# Mutating an antibody Fv against a bacterial KTSC domain-containing protein

Target, a bacterial KTSC domain-containing protein: MDYFSGNRLDSAVGDDGMPILRSSAIHRAEYNSGSRTLSIWFVESGGPYDYYGVPDAVYHGLINARSAGTYFNDNIRDRYRSNR

Starting Fv, with its heavy (HC) and light (LC) chains each numbered sequentially: VH: QVQLLESGGKLVKPGGSLRLSCAASGFTFSRFDMIWIRQAPGKGLEWISYIEAQGGRTIYADSLMGRFTISRDNAKNSLYLQMNSLRTEDTAVYYCARDARDADDPDNDEDGYQHWGQGTLVTVSS VL: DIVMTQSPLSLPVTPGEPASISCRSSQSLQVPKGIIFLEWYLQKPGQSPQLLIYLGSNRFSGVPDRFSGSGSGTDFTLKISRVEAEDAGVYYCMQDLQSPRTFGGGTKVEIK

This is the structural model for those sequences.
Amino acid sequence: MDYFSGNRLDSAVGDDGMPILRSSAIHRAEYNSGSRTLSIWFVESGGPYDYYGVPDAVYHGLINARSAGTYFNDNIRDRYRSNR
Amino acid sequence: QVQLLESGGKLVKPGGSLRLSCAASGFTFSRFDMIWIRQAPGKGLEWISYIEAQGGRTIYADSLMGRFTISRDNAKNSLYLQMNSLRTEDTAVYYCARDARDADDPDNDEDGYQHWGQGTLVTVSS
Amino acid sequence: DIVMTQSPLSLPVTPGEPASISCRSSQSLQVPKGIIFLEWYLQKPGQSPQLLIYLGSNRFSGVPDRFSGSGSGTDFTLKISRVEAEDAGVYYCMQDLQSPRTFGGGTKVEIK
Repeated sequence: MDYFSGNRLDSAVGDDGMPILRSSAIHRAEYNSGSRTLSIWFVESGGPYDYYGVPDAVYHGLINARSAGTYFNDNIRDRYRSNR
Repeated sequence: QVQLLESGGKLVKPGGSLRLSCAASGFTFSRFDMIWIRQAPGKGLEWISYIEAQGGRTIYADSLMGRFTISRDNAKNSLYLQMNSLRTEDTAVYYCARDARDADDPDNDEDGYQHWGQGTLVTVSS
Repeated sequence: DIVMTQSPLSLPVTPGEPASISCRSSQSLQVPKGIIFLEWYLQKPGQSPQLLIYLGSNRFSGVPDRFSGSGSGTDFTLKISRVEAEDAGVYYCMQDLQSPRTFGGGTKVEIK
């Protein structure tokens, strides 16, 4: 273990600048903190599905989850209204 | 015509348990999300629990999570509320309600709790 | 939780006169494209609640056109253009944006 590397990568982002999600079910997520709108693109059904009134902490939970799909089902799905 | 009929409300002692039922008819029960809402005597309405049409997702008001369990039996067209560790502040009329969202009609743009039962009274008292 | 605040608590009204009920939310119920996740319910004496208005301003089927909902952001109003005796009861607003759904404290409309 190299404790002396000193470099810490704060977050993983893809080539498009978006957070890398740990999920086979969710391809992409975007969050507008001003409108509190979380937009999700699902692998199978596409998107975006917009979820309204979503707190910043819930968005950060999604992008940092071990499984974004499980996090979505437990913390977002059916808890916040959506456009679809 | 859509009908919802709650039953099982009665007088119970604090710490007791009670199971409420809501019998549904006049619509395809398995297509609709269902809600429990309660009203203490002389007080306002309180949303307490939600269950998805197929029973896979449940949500509870934070203050009631752990004591109450919502469930449904789509083969019997019935919604249930299991209430444990009852307290005097749980005294209320309990309503079941049907959400507007139809699982088989995703283009339906209506909203709200369009149908309510008549309610069943739960009294928690020594 | 989103706190819903109604005023007035009690509203005596002469038949044929207008009535106006205010509802305020602790955070915006209006989302992009102007969608408003607010509902109004009426509970007549001895009855279950019934839906009047959904999505801020849409009348539910069978609701008379003397009822109208309006507002934006955090401030909402239910108006009854000419109150009738059958309109007596307690009116509740509810936010339908997020769980837990929350109701206002109610406004009792009484016919004088």

All structures and effects on binding described here were computed predictions, and none was measured.

## Mutant 1: LC V31L

In summary, LC V31L was a large predicted setback. LC Val31, in CDR-L1, had packed against target Tyr52, a strand residue. With leucine there, the complex could not be modelled with confidence. Leucine is just as hydrophobic but reaches farther, so the space beside Tyr52 may have been too tight for it. The starting design remained the current lead.

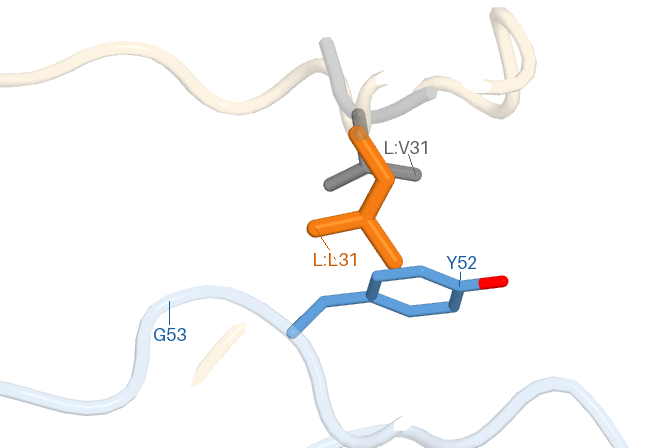
LC V31L laid onto the earlier design's pose near target Tyr52 and Gly53, with the old side chain gray, the new one orange and target residues blue. The close-ups each come from a single predicted structure, whose polar contacts are dashed; the text counts only contacts that most of the models share.

## Mutant 2: LC D96E

Once LC D96E was introduced, the Fv was predicted to bind about as before. LC Asp96, in CDR-L3, had made a salt bridge and a backbone hydrogen bond with target Arg81. Glutamate kept only the salt bridge. The longer acid apparently served this arginine equally well, but the swap was not carried forward.

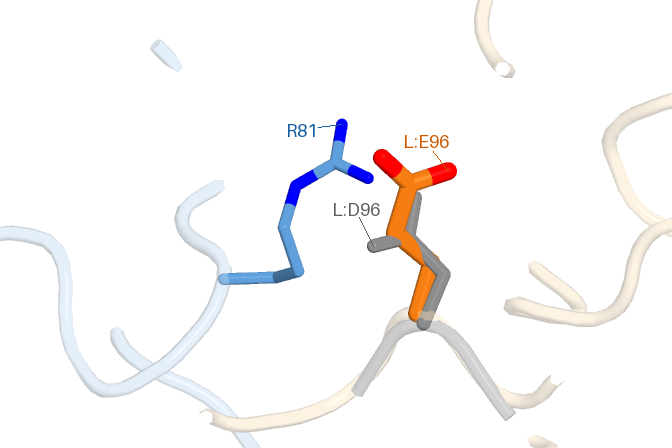
LC D96E shown with target Arg81.

## Mutant 3: LC F37L

After LC F37L, predicted affinity was on a par with the current lead, which stayed unchanged. LC Phe37, in CDR-L1, had rested against target Tyr52 and Arg81, whereas leucine reached only Arg81. The backbone hydrogen bond from LC Asp96 to that arginine disappeared, as did a potentially repulsive approach by LC Arg101. These changes may have offset each other, or simply mattered little.

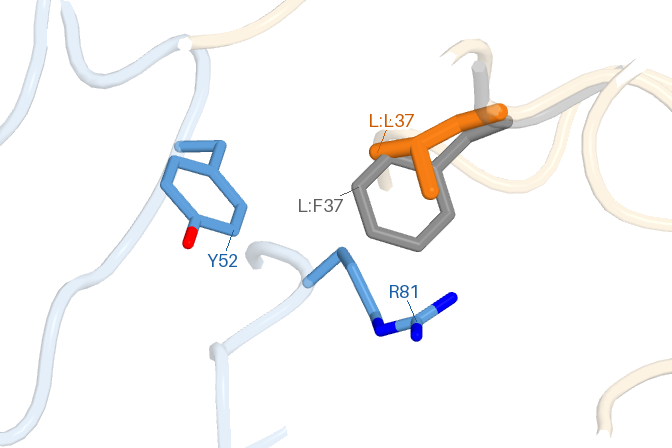
LC F37L shown with target Tyr52 and Arg81.

## Mutant 4: HC E52D

Put simply, HC E52D left the Fv sticking about as tightly in the model. HC Glu52, in CDR-H2, had formed a salt bridge with target Arg77. The shorter aspartate lost it and sat near the like charge of target Asp78, while HC Arg57 gained packing on target Asn73. The salt bridge therefore seemed dispensable in this setting. The swap was not kept.

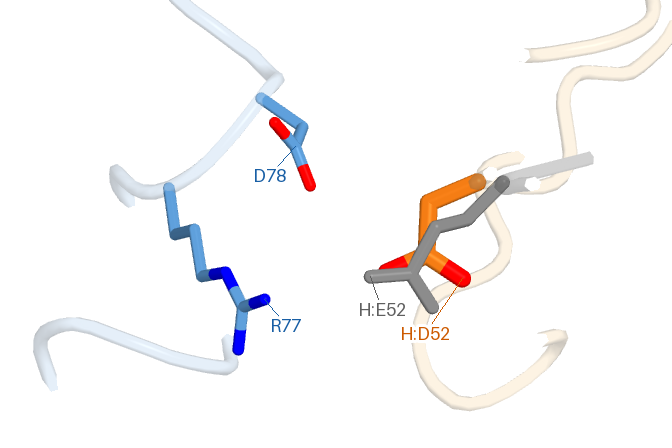
HC E52D shown with target Arg77 and Asp78.

## Mutant 5: HC R57K

For HC R57K, the predicted binding call was an improvement over the current lead. HC Arg57, in CDR-H2, had hydrogen-bonded to the backbone of target Asn73 and formed a salt bridge with target Asp74, both helical residues. Lysine gave up the salt bridge but bonded to the backbones of both, and it packed against target Arg77 and Asp78. Either side chain lay near the positive charge of target Arg79.

The slimmer lysine may have nestled better here, where backbone carbonyls could accept hydrogen bonds from its amino group. This mutant became the current lead.

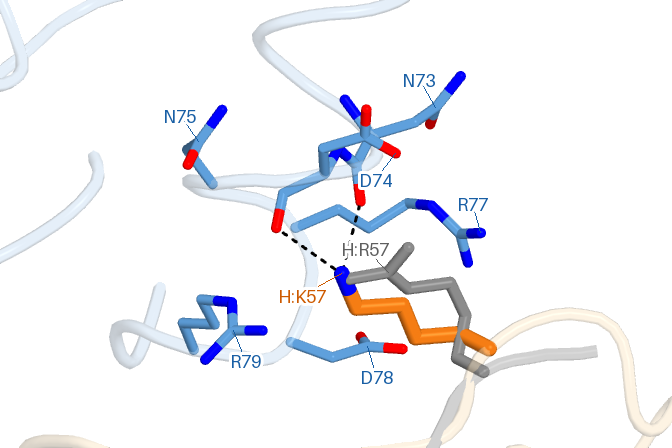
HC R57K shown with target Asn73, Asp74, Arg77, Asp78 and Arg79.

## Mutant 6: HC E110F/LC P32W

Mutant HC E110F/LC P32W had greatly diminished predicted binding and was dropped. HC Glu110, in CDR-H3, had made no lasting contact with the target, while LC Pro32, in CDR-L1, had packed against target Ser35 and Tyr52. The double mutant gave no reliable pose. Replacing a compact, rigid proline with tryptophan could have crowded the interface or reshaped the loop, but neither swap was tested alone.

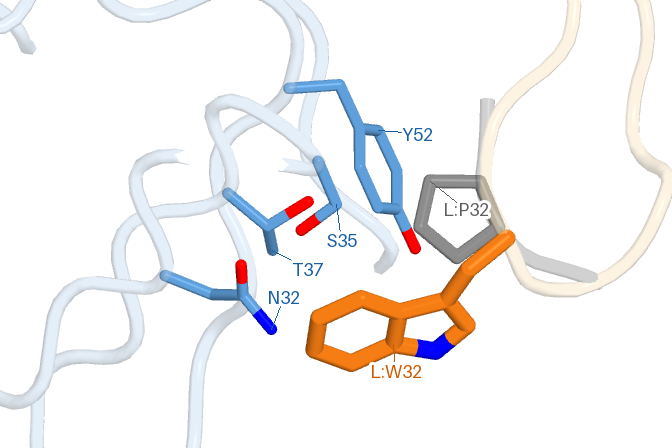
LC P32W shown with target Asn32, Ser35, Thr37 and Tyr52.

## Mutant 7: LC Q27W/S99T

The overall result for LC Q27W/S99T was a predicted improvement. LC Gln27, in CDR-L1, had only grazed target Arg36, whereas tryptophan spread across target Arg36, Gly53 and Pro55. A broad indole ring is well suited to lying against arginine, proline and the exposed backbone at a glycine.

In CDR-L3, LC Thr99 kept serine's backbone-to-backbone hydrogen bond with target Arg79, added another bond to that backbone and packed against the residue. HC Lys57 lost its bond to target Asp74. Both swaps added contacts, so the credit could not be divided, and both entered the current lead.

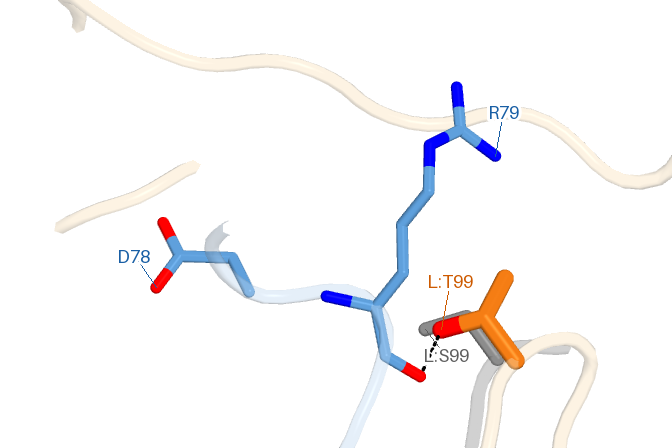
LC S99T shown with target Asp78 and Arg79.

## Mutant 8: HC D111Y

With HC D111Y in place, the Fv was expected to bind much as before. HC Asp111, in CDR-H3, had formed a salt bridge with target Arg81, and tyrosine packed against that arginine instead. Aromatic rings can pair favorably with a guanidinium group, which may have made up for the lost charge pair. The current lead kept aspartate.

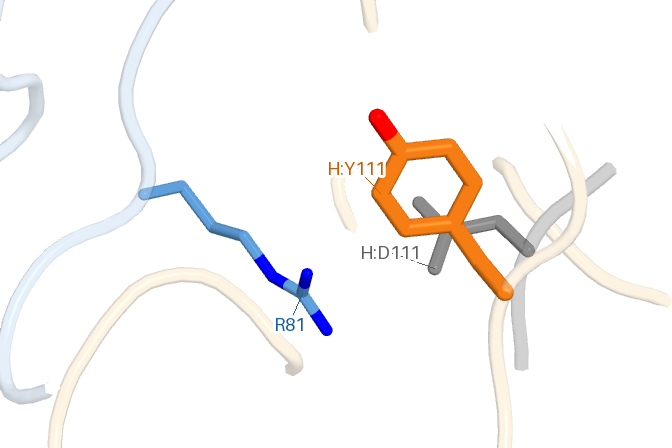
HC D111Y shown with target Arg81.

## Mutant 9: HC A103P/LC Q98N

HC A103P/LC Q98N brought a loss in predicted affinity relative to the current lead and was set aside. LC Gln98, in CDR-L3, had packed on target Tyr80 and hydrogen-bonded to the backbone of target Gly53. Asparagine kept the packing but lost the bond, plausibly because it was one carbon shorter. HC position 103 had no steady target contact as either residue, although proline could have altered CDR-H3 and contributed indirectly.

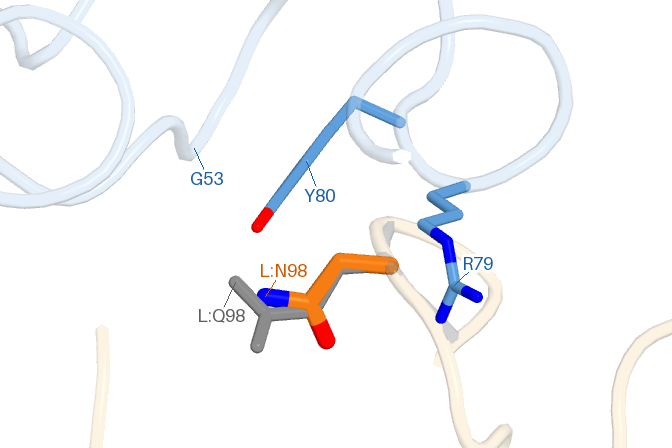
LC Q98N shown with target Gly53, Arg79 and Tyr80.

## Mutant 10: LC T99Y

In plain terms, LC T99Y made the modelled Fv stick far less tightly. LC Thr99 had sat close against target Arg79, with packing and two hydrogen bonds to its backbone. The tyrosine mutant yielded no trustworthy arrangement of the complex. Such a close backbone pairing probably left little room for a ring, and threonine stayed.

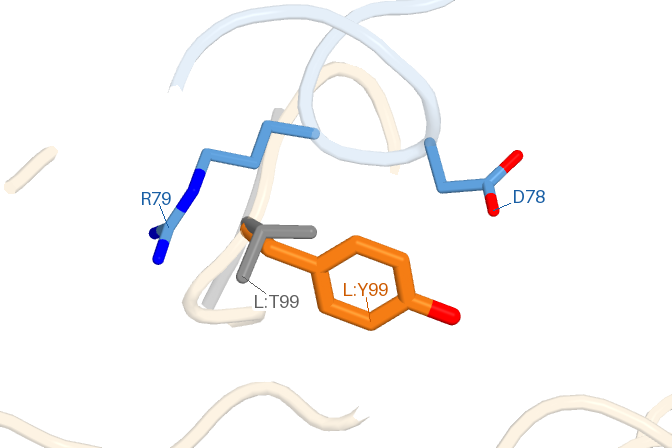
LC T99Y shown with target Asp78 and Arg79.

## Mutant 11: LC W27K/L97W

The call on LC W27K/L97W was that predicted binding weakened sharply. LC Trp27 had covered target Arg36, Gly53 and Pro55. LC Leu97, in CDR-L3, had packed on target Tyr52 and Gly53 while pairing its backbone with that of target Arg81.

No dependable pose emerged for the mutant. Lysine removed a broad ring and may have put a positive charge near Arg36, while tryptophan could have overfilled the leucine site. Either or both might have been responsible, and neither was kept.

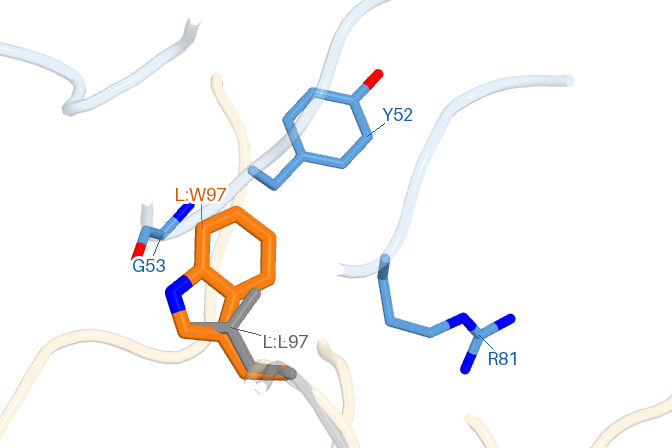
LC L97W laid onto the earlier design's pose near target Tyr52, Gly53 and Arg81.

## Mutant 12: HC Y50L/LC D96Q

Mutant HC Y50L/LC D96Q showed diminished binding in the prediction and was not adopted. HC Tyr50, in CDR-H2, had both packed against and hydrogen-bonded to target Asp78, but leucine made no stable contact. LC Gln96 retained the backbone hydrogen bond to target Arg81 but, being neutral, lost the salt bridge.

Elsewhere, HC Glu52 packed on Asp78, HC Asp33 came near that same negative charge, and HC Lys57 regained its bond to target Asp74. With two polar interactions removed at once, the cost of each remained unknown.

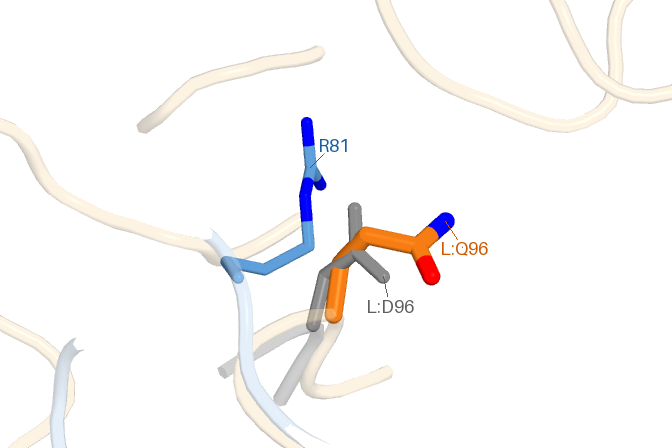
LC D96Q shown with target Arg81.

## Mutant 13: LC L97I

LC L97I amounted to a predicted setback, so leucine stayed. Isoleucine preserved the packing on target Tyr52 and Gly53 and the backbone pairing with target Arg81, and HC Lys57 even recovered its bond to target Asp74. The contacts did not explain the loss. Branching closer to the backbone may have subtly worsened the fit.

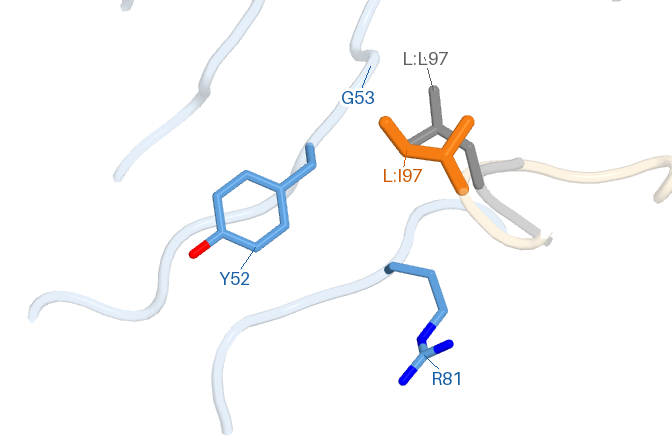
LC L97I shown with target Tyr52, Gly53 and Arg81.

## Mutant 14: LC W27F

Once LC W27F was made, the Fv was predicted to bind more loosely. Phenylalanine still packed on target Arg36 and Gly53 but no longer reached target Pro55, and LC Leu97 lost its contact with Gly53. This single swap suggested that the full breadth of the indole mattered, beyond aromatic character alone. The current lead retained tryptophan.

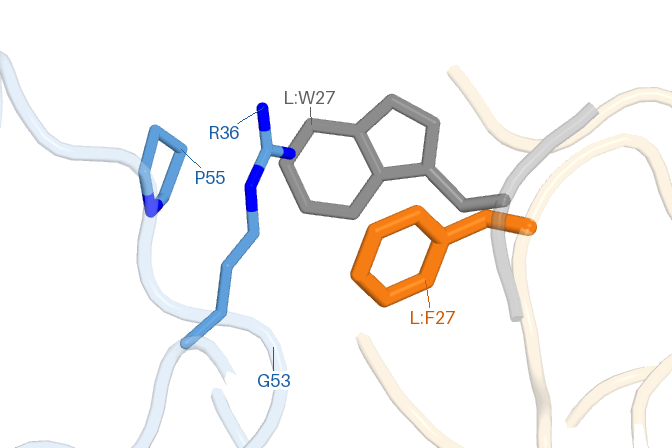
LC W27F shown with target Arg36, Gly53 and Pro55.

## Mutant 15: LC F37W

After LC F37W, computed affinity fell far below that of the current lead, and the swap was discarded. Tryptophan kept phenylalanine's packing on target Arg81 but lost target Tyr52. LC Leu97 lost target Gly53 and gained Arg81, and HC Tyr50 lost its hydrogen bond to target Asp78.

Leucine at position 37 had also given up Tyr52 without a penalty, so that contact was an unlikely explanation by itself. More probably, the larger ring pushed the surrounding interface out of place.

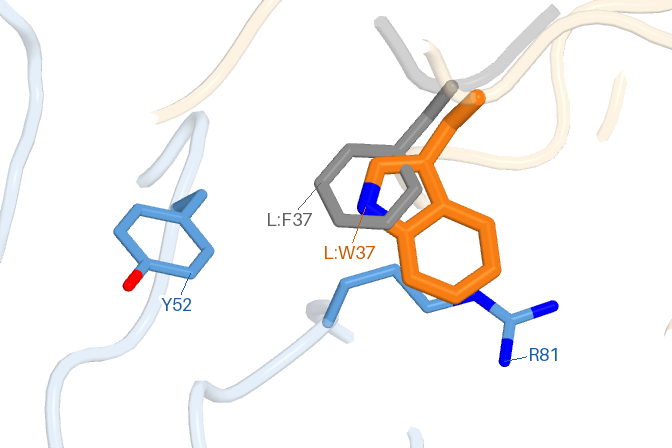
LC F37W shown with target Tyr52 and Arg81.

## Mutant 16: LC Q98R

Simply put, LC Q98R made the Fv stick far more tightly in the model. Like glutamine, arginine hydrogen-bonded to the backbone of target Gly53 and packed on target Tyr80, so the contacts alone did not account for the gain. Its long, charged side chain may have made a stronger bond to the backbone carbonyl or a cation–π interaction with the tyrosine. A need for reach would also fit the bond lost with asparagine. This mutant became the current lead.

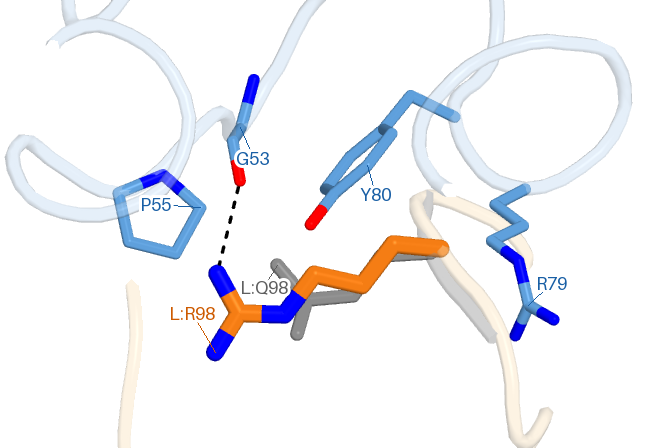
LC Q98R shown with target Gly53, Pro55, Arg79 and Tyr80.

## Mutant 17: LC T99W

For LC T99W, predicted binding was called much weaker than that of the current lead. Tryptophan kept threonine's backbone pairing and packing with target Arg79, added a further hydrogen bond there and packed on target Asp78. LC Arg98 also gained packing on Arg79.

However, HC Tyr50 lost both its contacts with Asp78, and HC Glu52 lost its salt bridge to target Arg77. The ring seemed to gain local contacts by displacing the heavy chain, consistent with the poor result for tyrosine here. Threonine was retained.

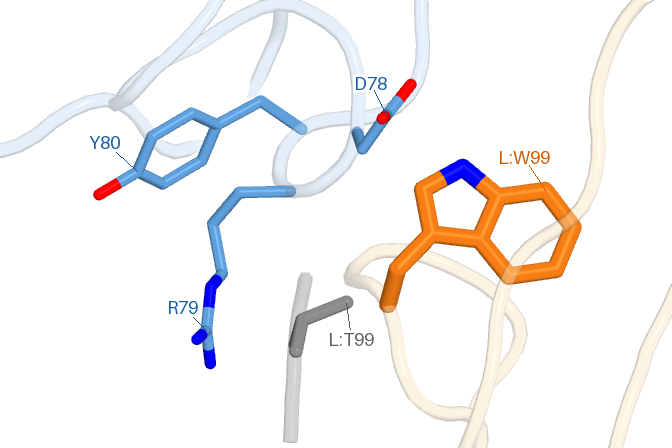
LC T99W shown with target Asp78, Arg79 and Tyr80.

## The final design and what the predictions favored

The best design overall was mutant 16, which carried HC R57K and LC Q27W/Q98R/S99T. Its interface was modelled with confidence, and its predicted binding was far better than that of the starting Fv.

Final sequence: VH: QVQLLESGGKLVKPGGSLRLSCAASGFTFSRFDMIWIRQAPGKGLEWISYIEAQGGKTIYADSLMGRFTISRDNAKNSLYLQMNSLRTEDTAVYYCARDARDADDPDNDEDGYQHWGQGTLVTVSS VL: DIVMTQSPLSLPVTPGEPASISCRSSWSLQVPKGIIFLEWYLQKPGQSPQLLIYLGSNRFSGVPDRFSGSGSGTDFTLKISRVEAEDAGVYYCMQDLRTPRTFGGGTKVEIK

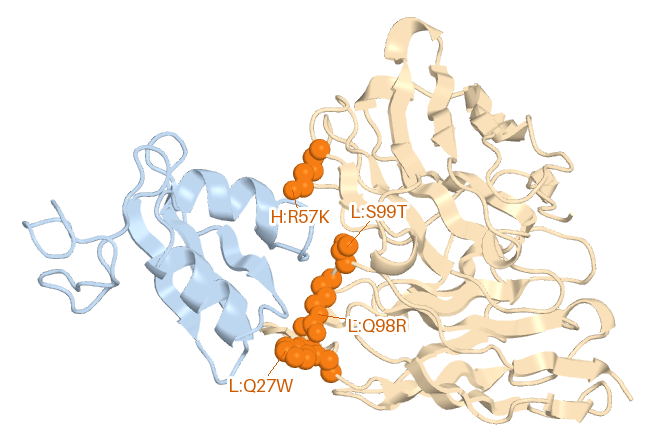
The whole final complex, with the target pale blue, the binder pale orange and side chains that differ from the start as orange spheres.

The predictions favored a binder that gripped the target's Arg77–Arg81 loop and the neighboring patch around Tyr52 and Gly53. CDR-L3 carried the center, pairing its backbone with target Arg79 and Arg81. It did best with leucine at LC 97, arginine at LC 98 spanning target Gly53 and Tyr80, and a small residue such as threonine at LC 99. In CDR-L1, tryptophan at LC 27 was preferred for covering target Arg36, Gly53 and Pro55, alongside the compact LC Val31 and Pro32 against target Tyr52.

On the heavy chain, lysine was favored over arginine at HC 57, beside the backbone of target Asn73. HC Tyr50 on target Asp78 looked worth keeping, although it was never swapped alone. The surroundings of target Arg81 were more forgiving, accepting either acid at LC 96, aspartate or tyrosine at HC 111, and phenylalanine or leucine at LC 37.

The clearest thing to avoid was extra bulk at sites already in close contact. Larger side chains at LC 31, 37 and 99 each sharply lowered predicted binding, as did the double mutants containing tryptophan at LC 32 or 97. A large new ring was favored only at LC 27, where the original residue had left target surface uncovered.